# Nanobody mutations at the interface with a RelE/ParE family toxin

The target was a type II toxin-antitoxin system RelE/ParE family toxin from Acetobacter.

Target sequence: MSNQPILEPPYTFKIKKDVLKTLRKLDTPIRERFLSKLMERCYSPYVPSAALRGKLAGYYKIKVGGLRLIYTVVDQKMLLLVVLIDKRENDDVYS

Starting nanobody, numbered sequentially along the chain: EVQLVESGGGLVQAGGSLRLSCVASGIIPGISSMAWYRQPPGNERDWVATIVKRYIQYADSVKGRFTVSRDNAKNTLYLQMNSLEPEDTATYYCWDMVRFIWGQGTLVTVSS

This is the structural model for those sequences.
Amino acid sequence: MSNQPILEPPYTFKIKKDVLKTLRKLDTPIRERFLSKLMERCYSPYVPSAALRGKLAGYYKIKVGGLRLIYTVVDQKMLLLVVLIDKRENDDVYS
Amino acid sequence: EVQLVESGGGLVQAGGSLRLSCVASGIIPGISSMAWYRQPPGNERDWVATIVKRYIQYADSVKGRFTVSRDNAKNTLYLQMNSLEPEDTATYYCWDMVRFIWGQGTLVTVSS
Repeated sequence: MSNQPILEPPYTFKIKKDVLKTLRKLDTPIRERFLSKLMERCYSPYVPSAALRGKLAGYYKIKVGGLRLIYTVVDQKMLLLVVLIDKRENDDVYS
Repeated sequence: EVQLVESGGGLVQAGGSLRLSCVASGIIPGISSMAWYRQPPGNERDWVATIVKRYIQYADSVKGRFTVSRDNAKNTLYLQMNSLEPEDTATYYCWDMVRFIWGQGTLVTVSS
């Protein structure tokens, strides 16, 4: 009745336990932005500009600040599996 | 400090309904990223549902039977559980995903 529209993206996400430990260590605003962007990505997870190359081909990134969250898509389950959060490739940018 | 308190659990017959509440107290800017988990007796915690802003996801085992809602003015997260089955018996926890804070849980027992 007074409910705002609830959006159910076609994909869900799951975060591996070791990634949750990393997420816990982040500043609260960064963690909140990652979660928000991740849920939004569940609408359309194949984003060409976010696709990784080389050793990480088949994976995608979400960036917040100097960090990136990396996921892969498991189409049979309509699932984004979050496998890593790390610093962006330029290590000196983080120091 | 922020605390989460679940309530609304109890004993219910199969096919019945319960509504759980999770009230956030303390100085809190909002409950925008929350989840429900449950721990059946003798088992690990299982994911039930997640709500981030206006986005919501459900575990397959509860989809269509459980509904999550949120009242930000009251800092309260709800879990409406319909068509309850004995396998829904568990302690239900809410979790603030941003602050990594768990409630103490509320027990739901579904008898056949």

All structures and binding effects here are model predictions, and experiments might show something different.

## CDR2 and CDR3 at the target's strand, helices and N-terminal loop

The first variant, Q57→M in the binder's CDR2, had stronger predicted binding than the starting design. Glutamine had rested against target T12 and M39, and methionine kept those contacts while also reaching F13 and C42. A flexible, nonpolar side chain probably suited this largely hydrophobic spot between strand and helix better than an amide did. The mutation was carried forward.

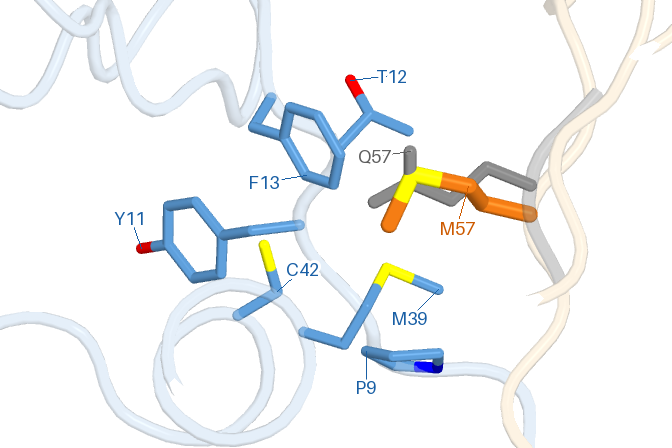
Q57→M beside target T12, F13, M39 and C42, with the old side chain in gray, the new one in orange and target residues in blue. Throughout, dashed lines are the polar contacts of just the one model drawn; the description keeps to bonds found in a majority of the models.

With F100→Q in CDR3, the design ranked far lower than the best design so far. The phenylalanine ring had lain against target L20, L23, R24 and R31, a helical patch where leucines and the aliphatic stems of arginines can surround a ring. The glutamine variant could not be placed reliably on the target, so the need for a nonpolar group here was only an inference.

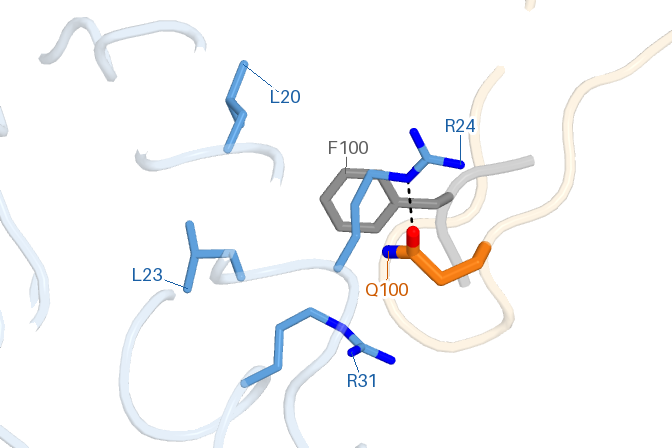
F100→Q with target L20, L23, R24 and R31.

R54→E in CDR2 lowered predicted affinity. Arginine had packed against Q4 and L7 in the target's N-terminal loop and formed a hydrogen bond to Q4. Glutamate retained the L7 contact, including a hydrogen bond between the backbones, but lost Q4. Its shorter reach or reversed charge may have been responsible.

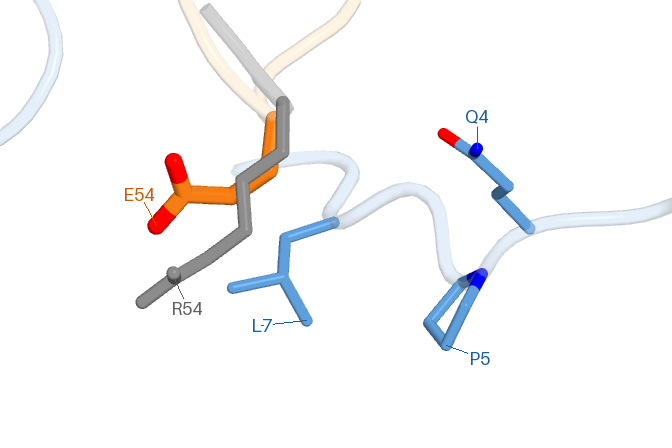
R54→E with target Q4, P5 and L7.

Predicted binding was much weaker with Y55→L, also in CDR2. Leucine touched the same target residues as tyrosine (L7, M39, E40 and Y43), and binder K63 even gained a salt bridge to target E8. The contacts did not explain the drop.

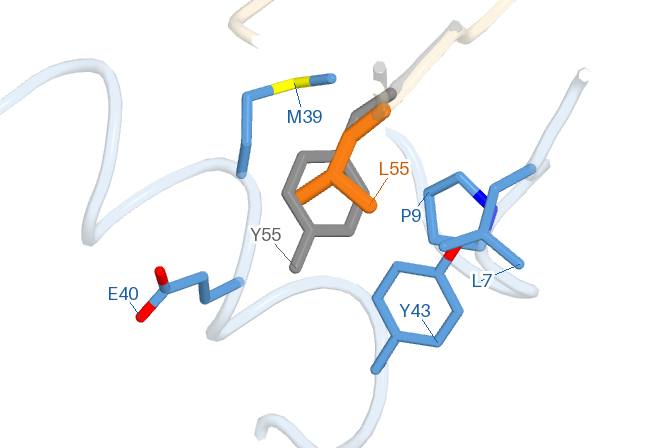
Y55→L among target L7, P9, M39, E40 and Y43.

I51→M in CDR2 left the ranking about the same. Isoleucine had made no consistent contact with the target and methionine only grazed target I6, suggesting that this position lay outside the main interface. I51 was retained.

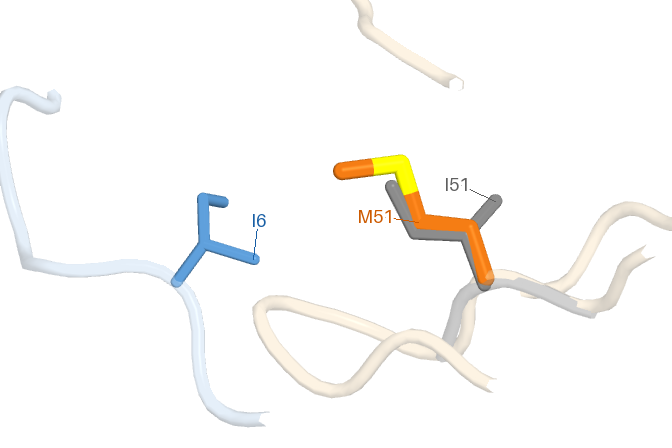
I51→M near target I6.

F100→R ranked far lower. In place of the ring's contacts with target L20, L23, R24 and R31, there was no dependable binding geometry to examine. A positive charge would plausibly be unwelcome among leucines and arginines, and the result matched that of the polar glutamine.

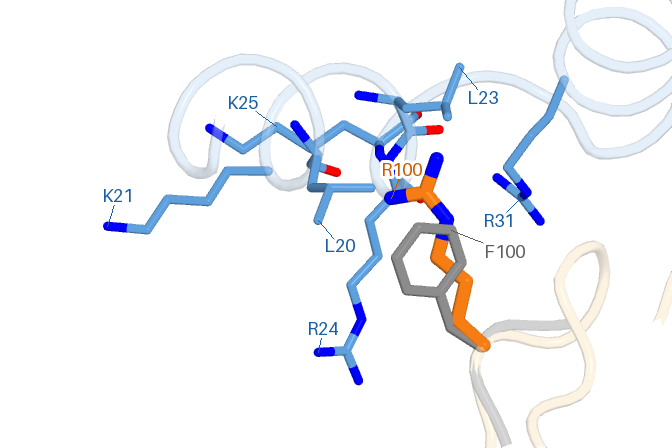
F100→R, laid onto the earlier design's pose, with target L20, L23, R24 and R31.

M57→R sharply reduced predicted affinity. Methionine had fitted against target T12, F13, M39 and C42, whereas the placement of the arginine variant was uncertain. Burying a charge there was probably costly, in line with the earlier preference for methionine over glutamine.

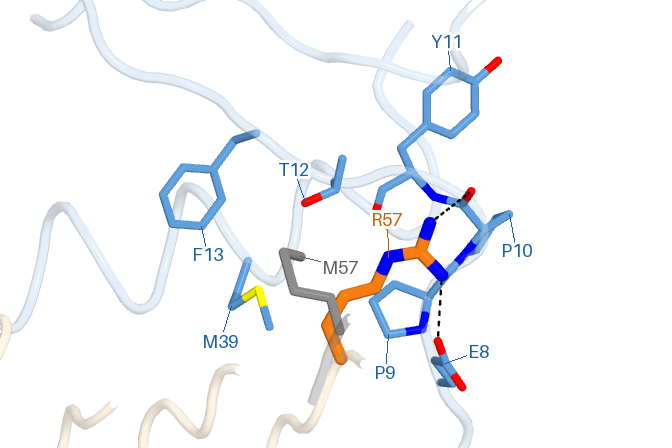
M57→R with target Y11, T12, F13 and M39.

## CDR1 and its neighbors along the helices and loop

Predicted binding was essentially unchanged by S32→T in CDR1. Both side chains carry a hydroxyl group, and both formed a hydrogen bond to target E32. The added methyl group brought no evident benefit, and serine stayed.

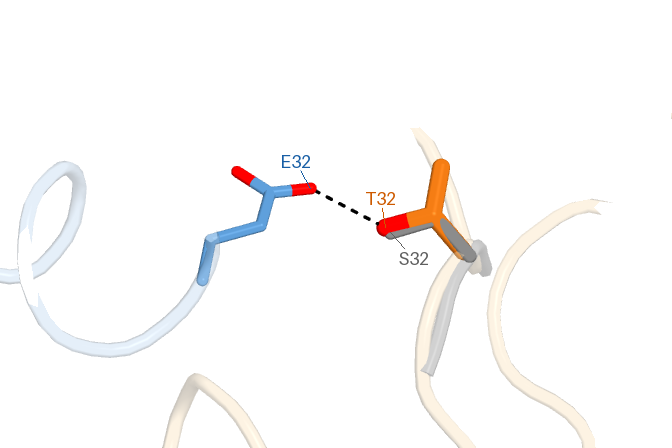
Binder mutation S32→T beside target E32.

The CDR2 variant I56→W had weaker predicted binding. Isoleucine had packed against target I6 while its backbone paired with that of L7. Tryptophan touched P5 and I6 but lost that pairing, and binder R54 and Y55 also lost interactions with L7. Although binder Y58 gained a backbone hydrogen bond to target E8, the bulky ring appeared to disturb the fit of CDR2 along the loop.

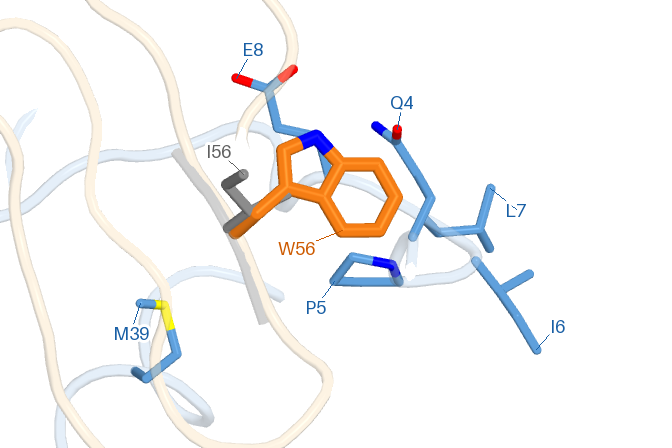
I56→W with target P5, I6, L7 and E8.

S33→F in CDR1 raised predicted affinity. Serine had only brushed target L35, while phenylalanine packed against both E32 and L35 on the helix. The ring probably covered surface that serine was too small to reach, outweighing the loss of the hydrogen bond from binder S32 to target E32. F33 joined M57 in the best design so far.

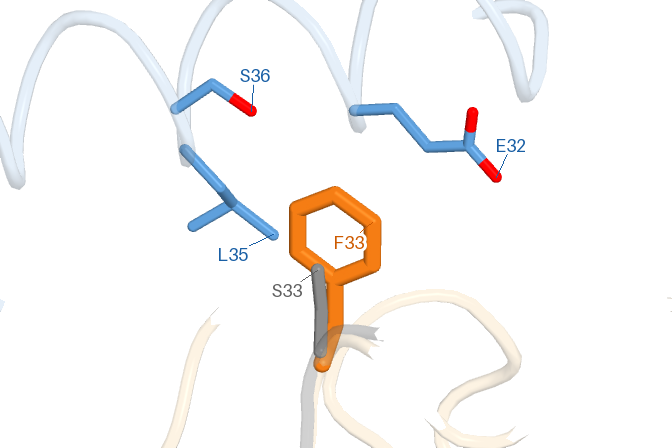
S33→F with target E32, L35 and S36.

On that background, F100→L ranked far lower. Leucine still touched target R24 and R31 but no longer reached L20 or L23. Hydrophobicity alone therefore seemed insufficient, and the site likely needed the length and flat face of the ring.

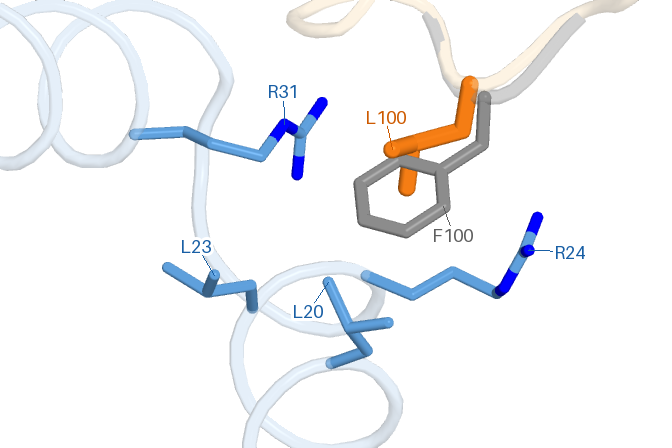
F100→L with target L20, L23, R24 and R31.

## CDR2 between the helix and the N-terminal loop

Y55→N strengthened predicted binding. Tyrosine had packed against target L7, P9, M39, E40 and Y43. Asparagine gave up L7 and P9, stayed against M39 and Y43, and formed hydrogen bonds to E40 and Y43. Elsewhere, binder R54 gained contact with target Q4 and binder M57 lost C42. A compact amide appeared well matched to this partly polar stretch of helix, and N55 was carried forward.

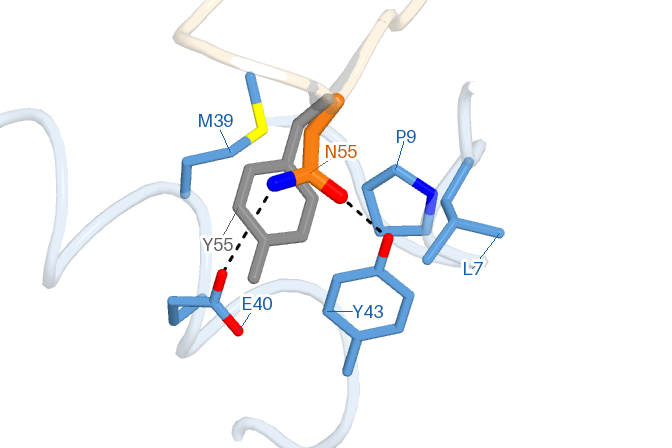
Y55→N with target L7, P9, M39, E40 and Y43.

Predicted affinity was much lower with N55→W. Tryptophan lay against target L7, M39 and E40, but the hydrogen bonds to E40 and Y43 and the packing against Y43 disappeared. New contacts from binder R54 to target L7 and from binder M57 to target C42 did not compensate. The ring may have been too bulky for the site.

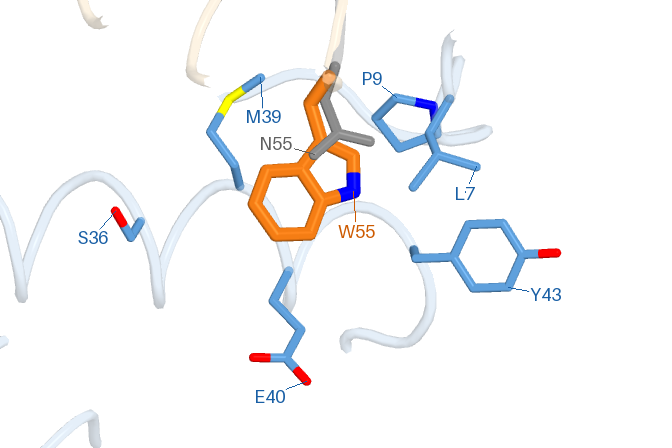
N55→W with target L7, M39, E40 and Y43.

N55→V ranked about level with the best design so far. Valine packed against target P9, M39 and Y43 without asparagine's hydrogen bonds, which suggested that small size mattered more than those bonds. Neighboring contacts also changed: binder R54 lost target Q4 and its backbone bond to L7, and binder I56 lost target I6. Meanwhile, binder M57 reached target C42 and binder Y58 gained a backbone hydrogen bond to target E8. Asparagine was retained.

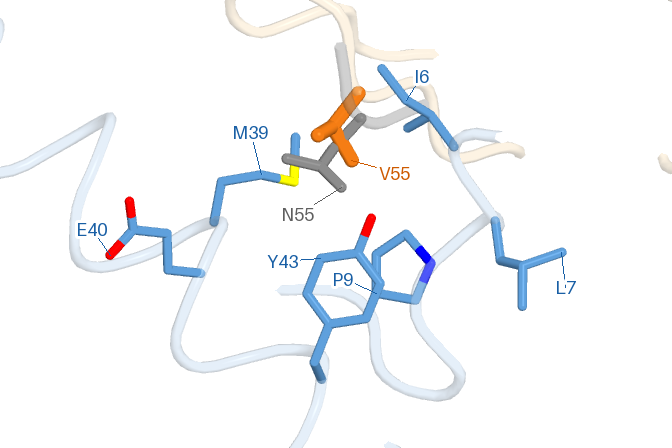
N55→V with target P9, M39, E40 and Y43.

For N55→L, predicted binding was far weaker. Leucine touched target M39, E40 and Y43 but could not make the amide's hydrogen bonds. Binder K53 lost its hydrogen bond to target S36, and binder R54 lost Q4 and the L7 backbone bond, while binder I56 and M57 picked up target P5 and C42, respectively. Valine had shed several of the same interactions without penalty, so leucine's longer, forked shape was a possible cause. Size alone could not explain the series, because leucine had also fared worse than tyrosine.

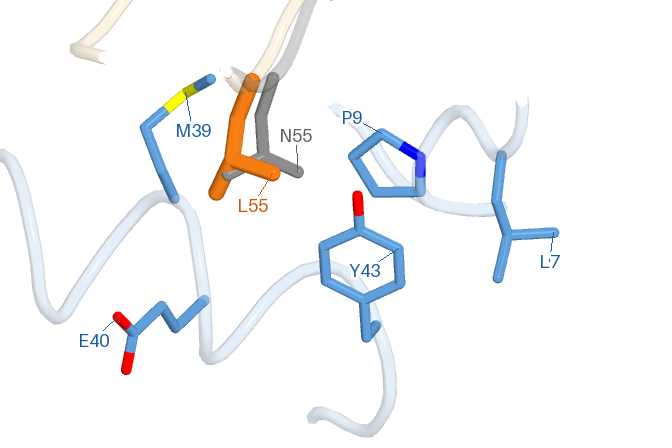
N55→L with target L7, M39, E40 and Y43.

R54→P ranked lower. Arginine had packed against target Q4 and formed hydrogen bonds to the backbones of P5 and L7, whereas proline only touched I6. Binder I56 lost target I6 and its own backbone bond to L7, and binder K53 lost its bond to target S36. New interactions from binder M57 to target C42 and from binder Y58 to target E8 did not offset this. Proline is rigid and lacks a backbone NH, so it probably disrupted the pairing with the loop.

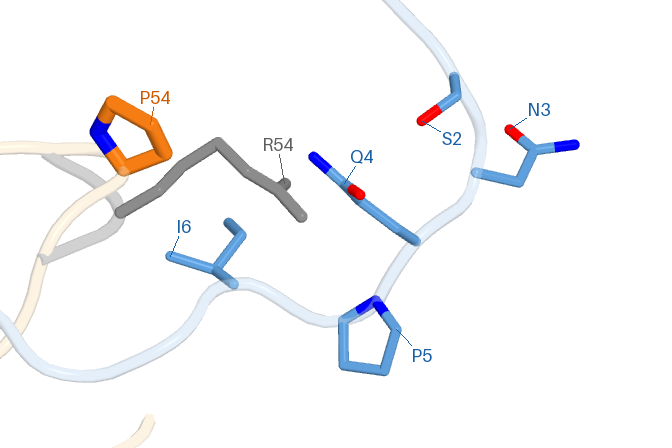
R54→P with target Q4, P5 and I6.

K53→N in CDR2 made little difference to predicted affinity. Asparagine preserved lysine's hydrogen bond to target S36, although binder R54 lost contact with target Q4. A positive charge seemed unnecessary at this position, and the mutation was not adopted.

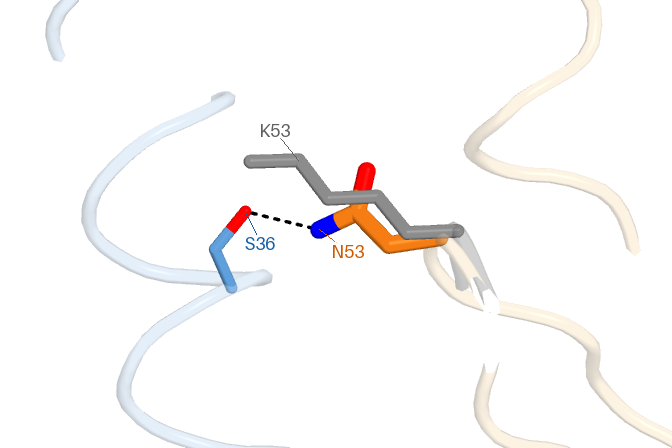
K53→N beside target S36.

## CDR3 at the helical patch and CDR2 at the loop

F100→L, now in the design carrying N55, again gave much weaker predicted binding. Phenylalanine had contacted target L20, R24 and R31, but leucine reached only R24. Binder R54 and I56 also lost their backbone bonds to target L7. Added contacts from binder F33, M57 and V98 to target S36, C42 and T28, respectively, did not make up for these losses, reinforcing the apparent need for the ring.

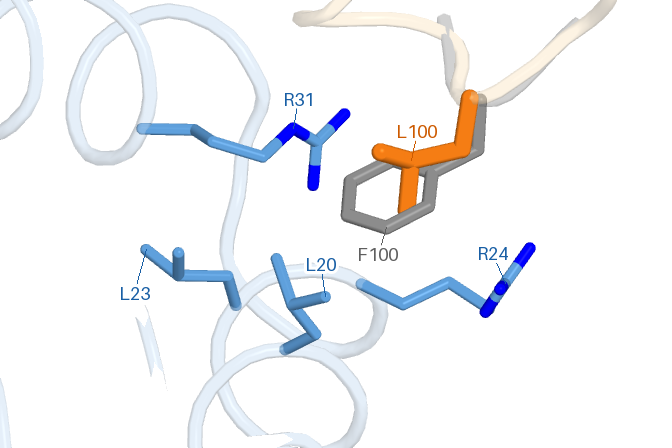
F100→L in the N55 background, with target L20, L23, R24 and R31.

With R54→Y, the ranking stayed about the same. Tyrosine lost arginine's hydrogen bond to the backbone of target P5 but kept the Q4 packing and the backbone pairing with L7. Alongside the glutamate and proline results, this suggested that a long side chain and an ordinary backbone mattered more than positive charge. R54 was retained.

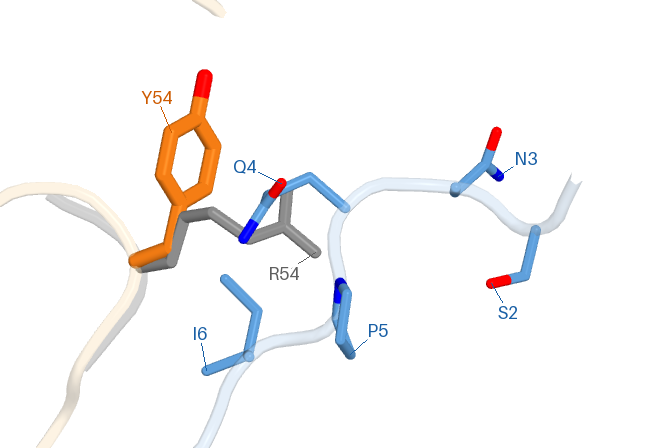
R54→Y with target Q4, P5 and I6.

## The interface as a whole

The best design overall carried S33→F + Y55→N + Q57→M. It ranked far higher than the starting design, and its interface was predicted with confidence.

Final sequence: EVQLVESGGGLVQAGGSLRLSCVASGIIPGISFMAWYRQPPGNERDWVATIVKRNIMYADSVKGRFTVSRDNAKNTLYLQMNSLEPEDTATYYCWDMVRFIWGQGTLVTVSS

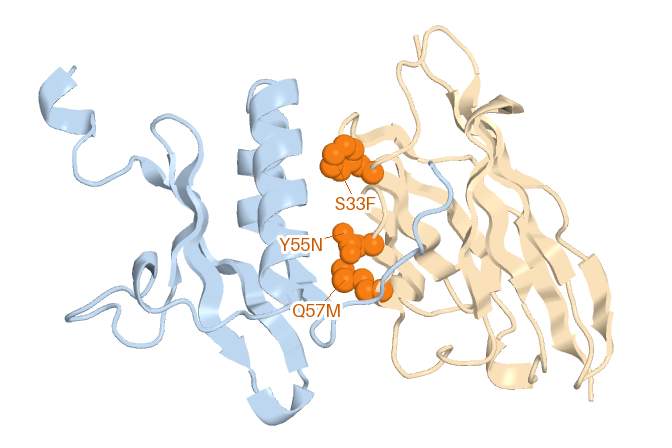
The whole final complex, with the target in pale blue, the binder in pale orange and the side chains that differ from the start as orange spheres.

The predictions favored nonpolar side chains at three binder positions: phenylalanine at 100 against target L20, R24 and R31, methionine at 57 against target T12, F13 and M39, and phenylalanine at 33 against target E32 and L35. Position 55 did best with a small residue beside target M39 and Y43, either asparagine, which also bonded to E40 and Y43, or valine.

Along the target's N-terminal loop, the predictions favored arginine or tyrosine at binder position 54 and isoleucine at 56, with both backbones paired to target L7. Binder positions 32, 51 and 53 tolerated the modest substitutions tried. The choices predicted to weaken binding, and so best avoided, were glutamine, arginine or leucine at 100, arginine at 57, leucine or tryptophan at 55, tryptophan at 56, and glutamate or proline at 54.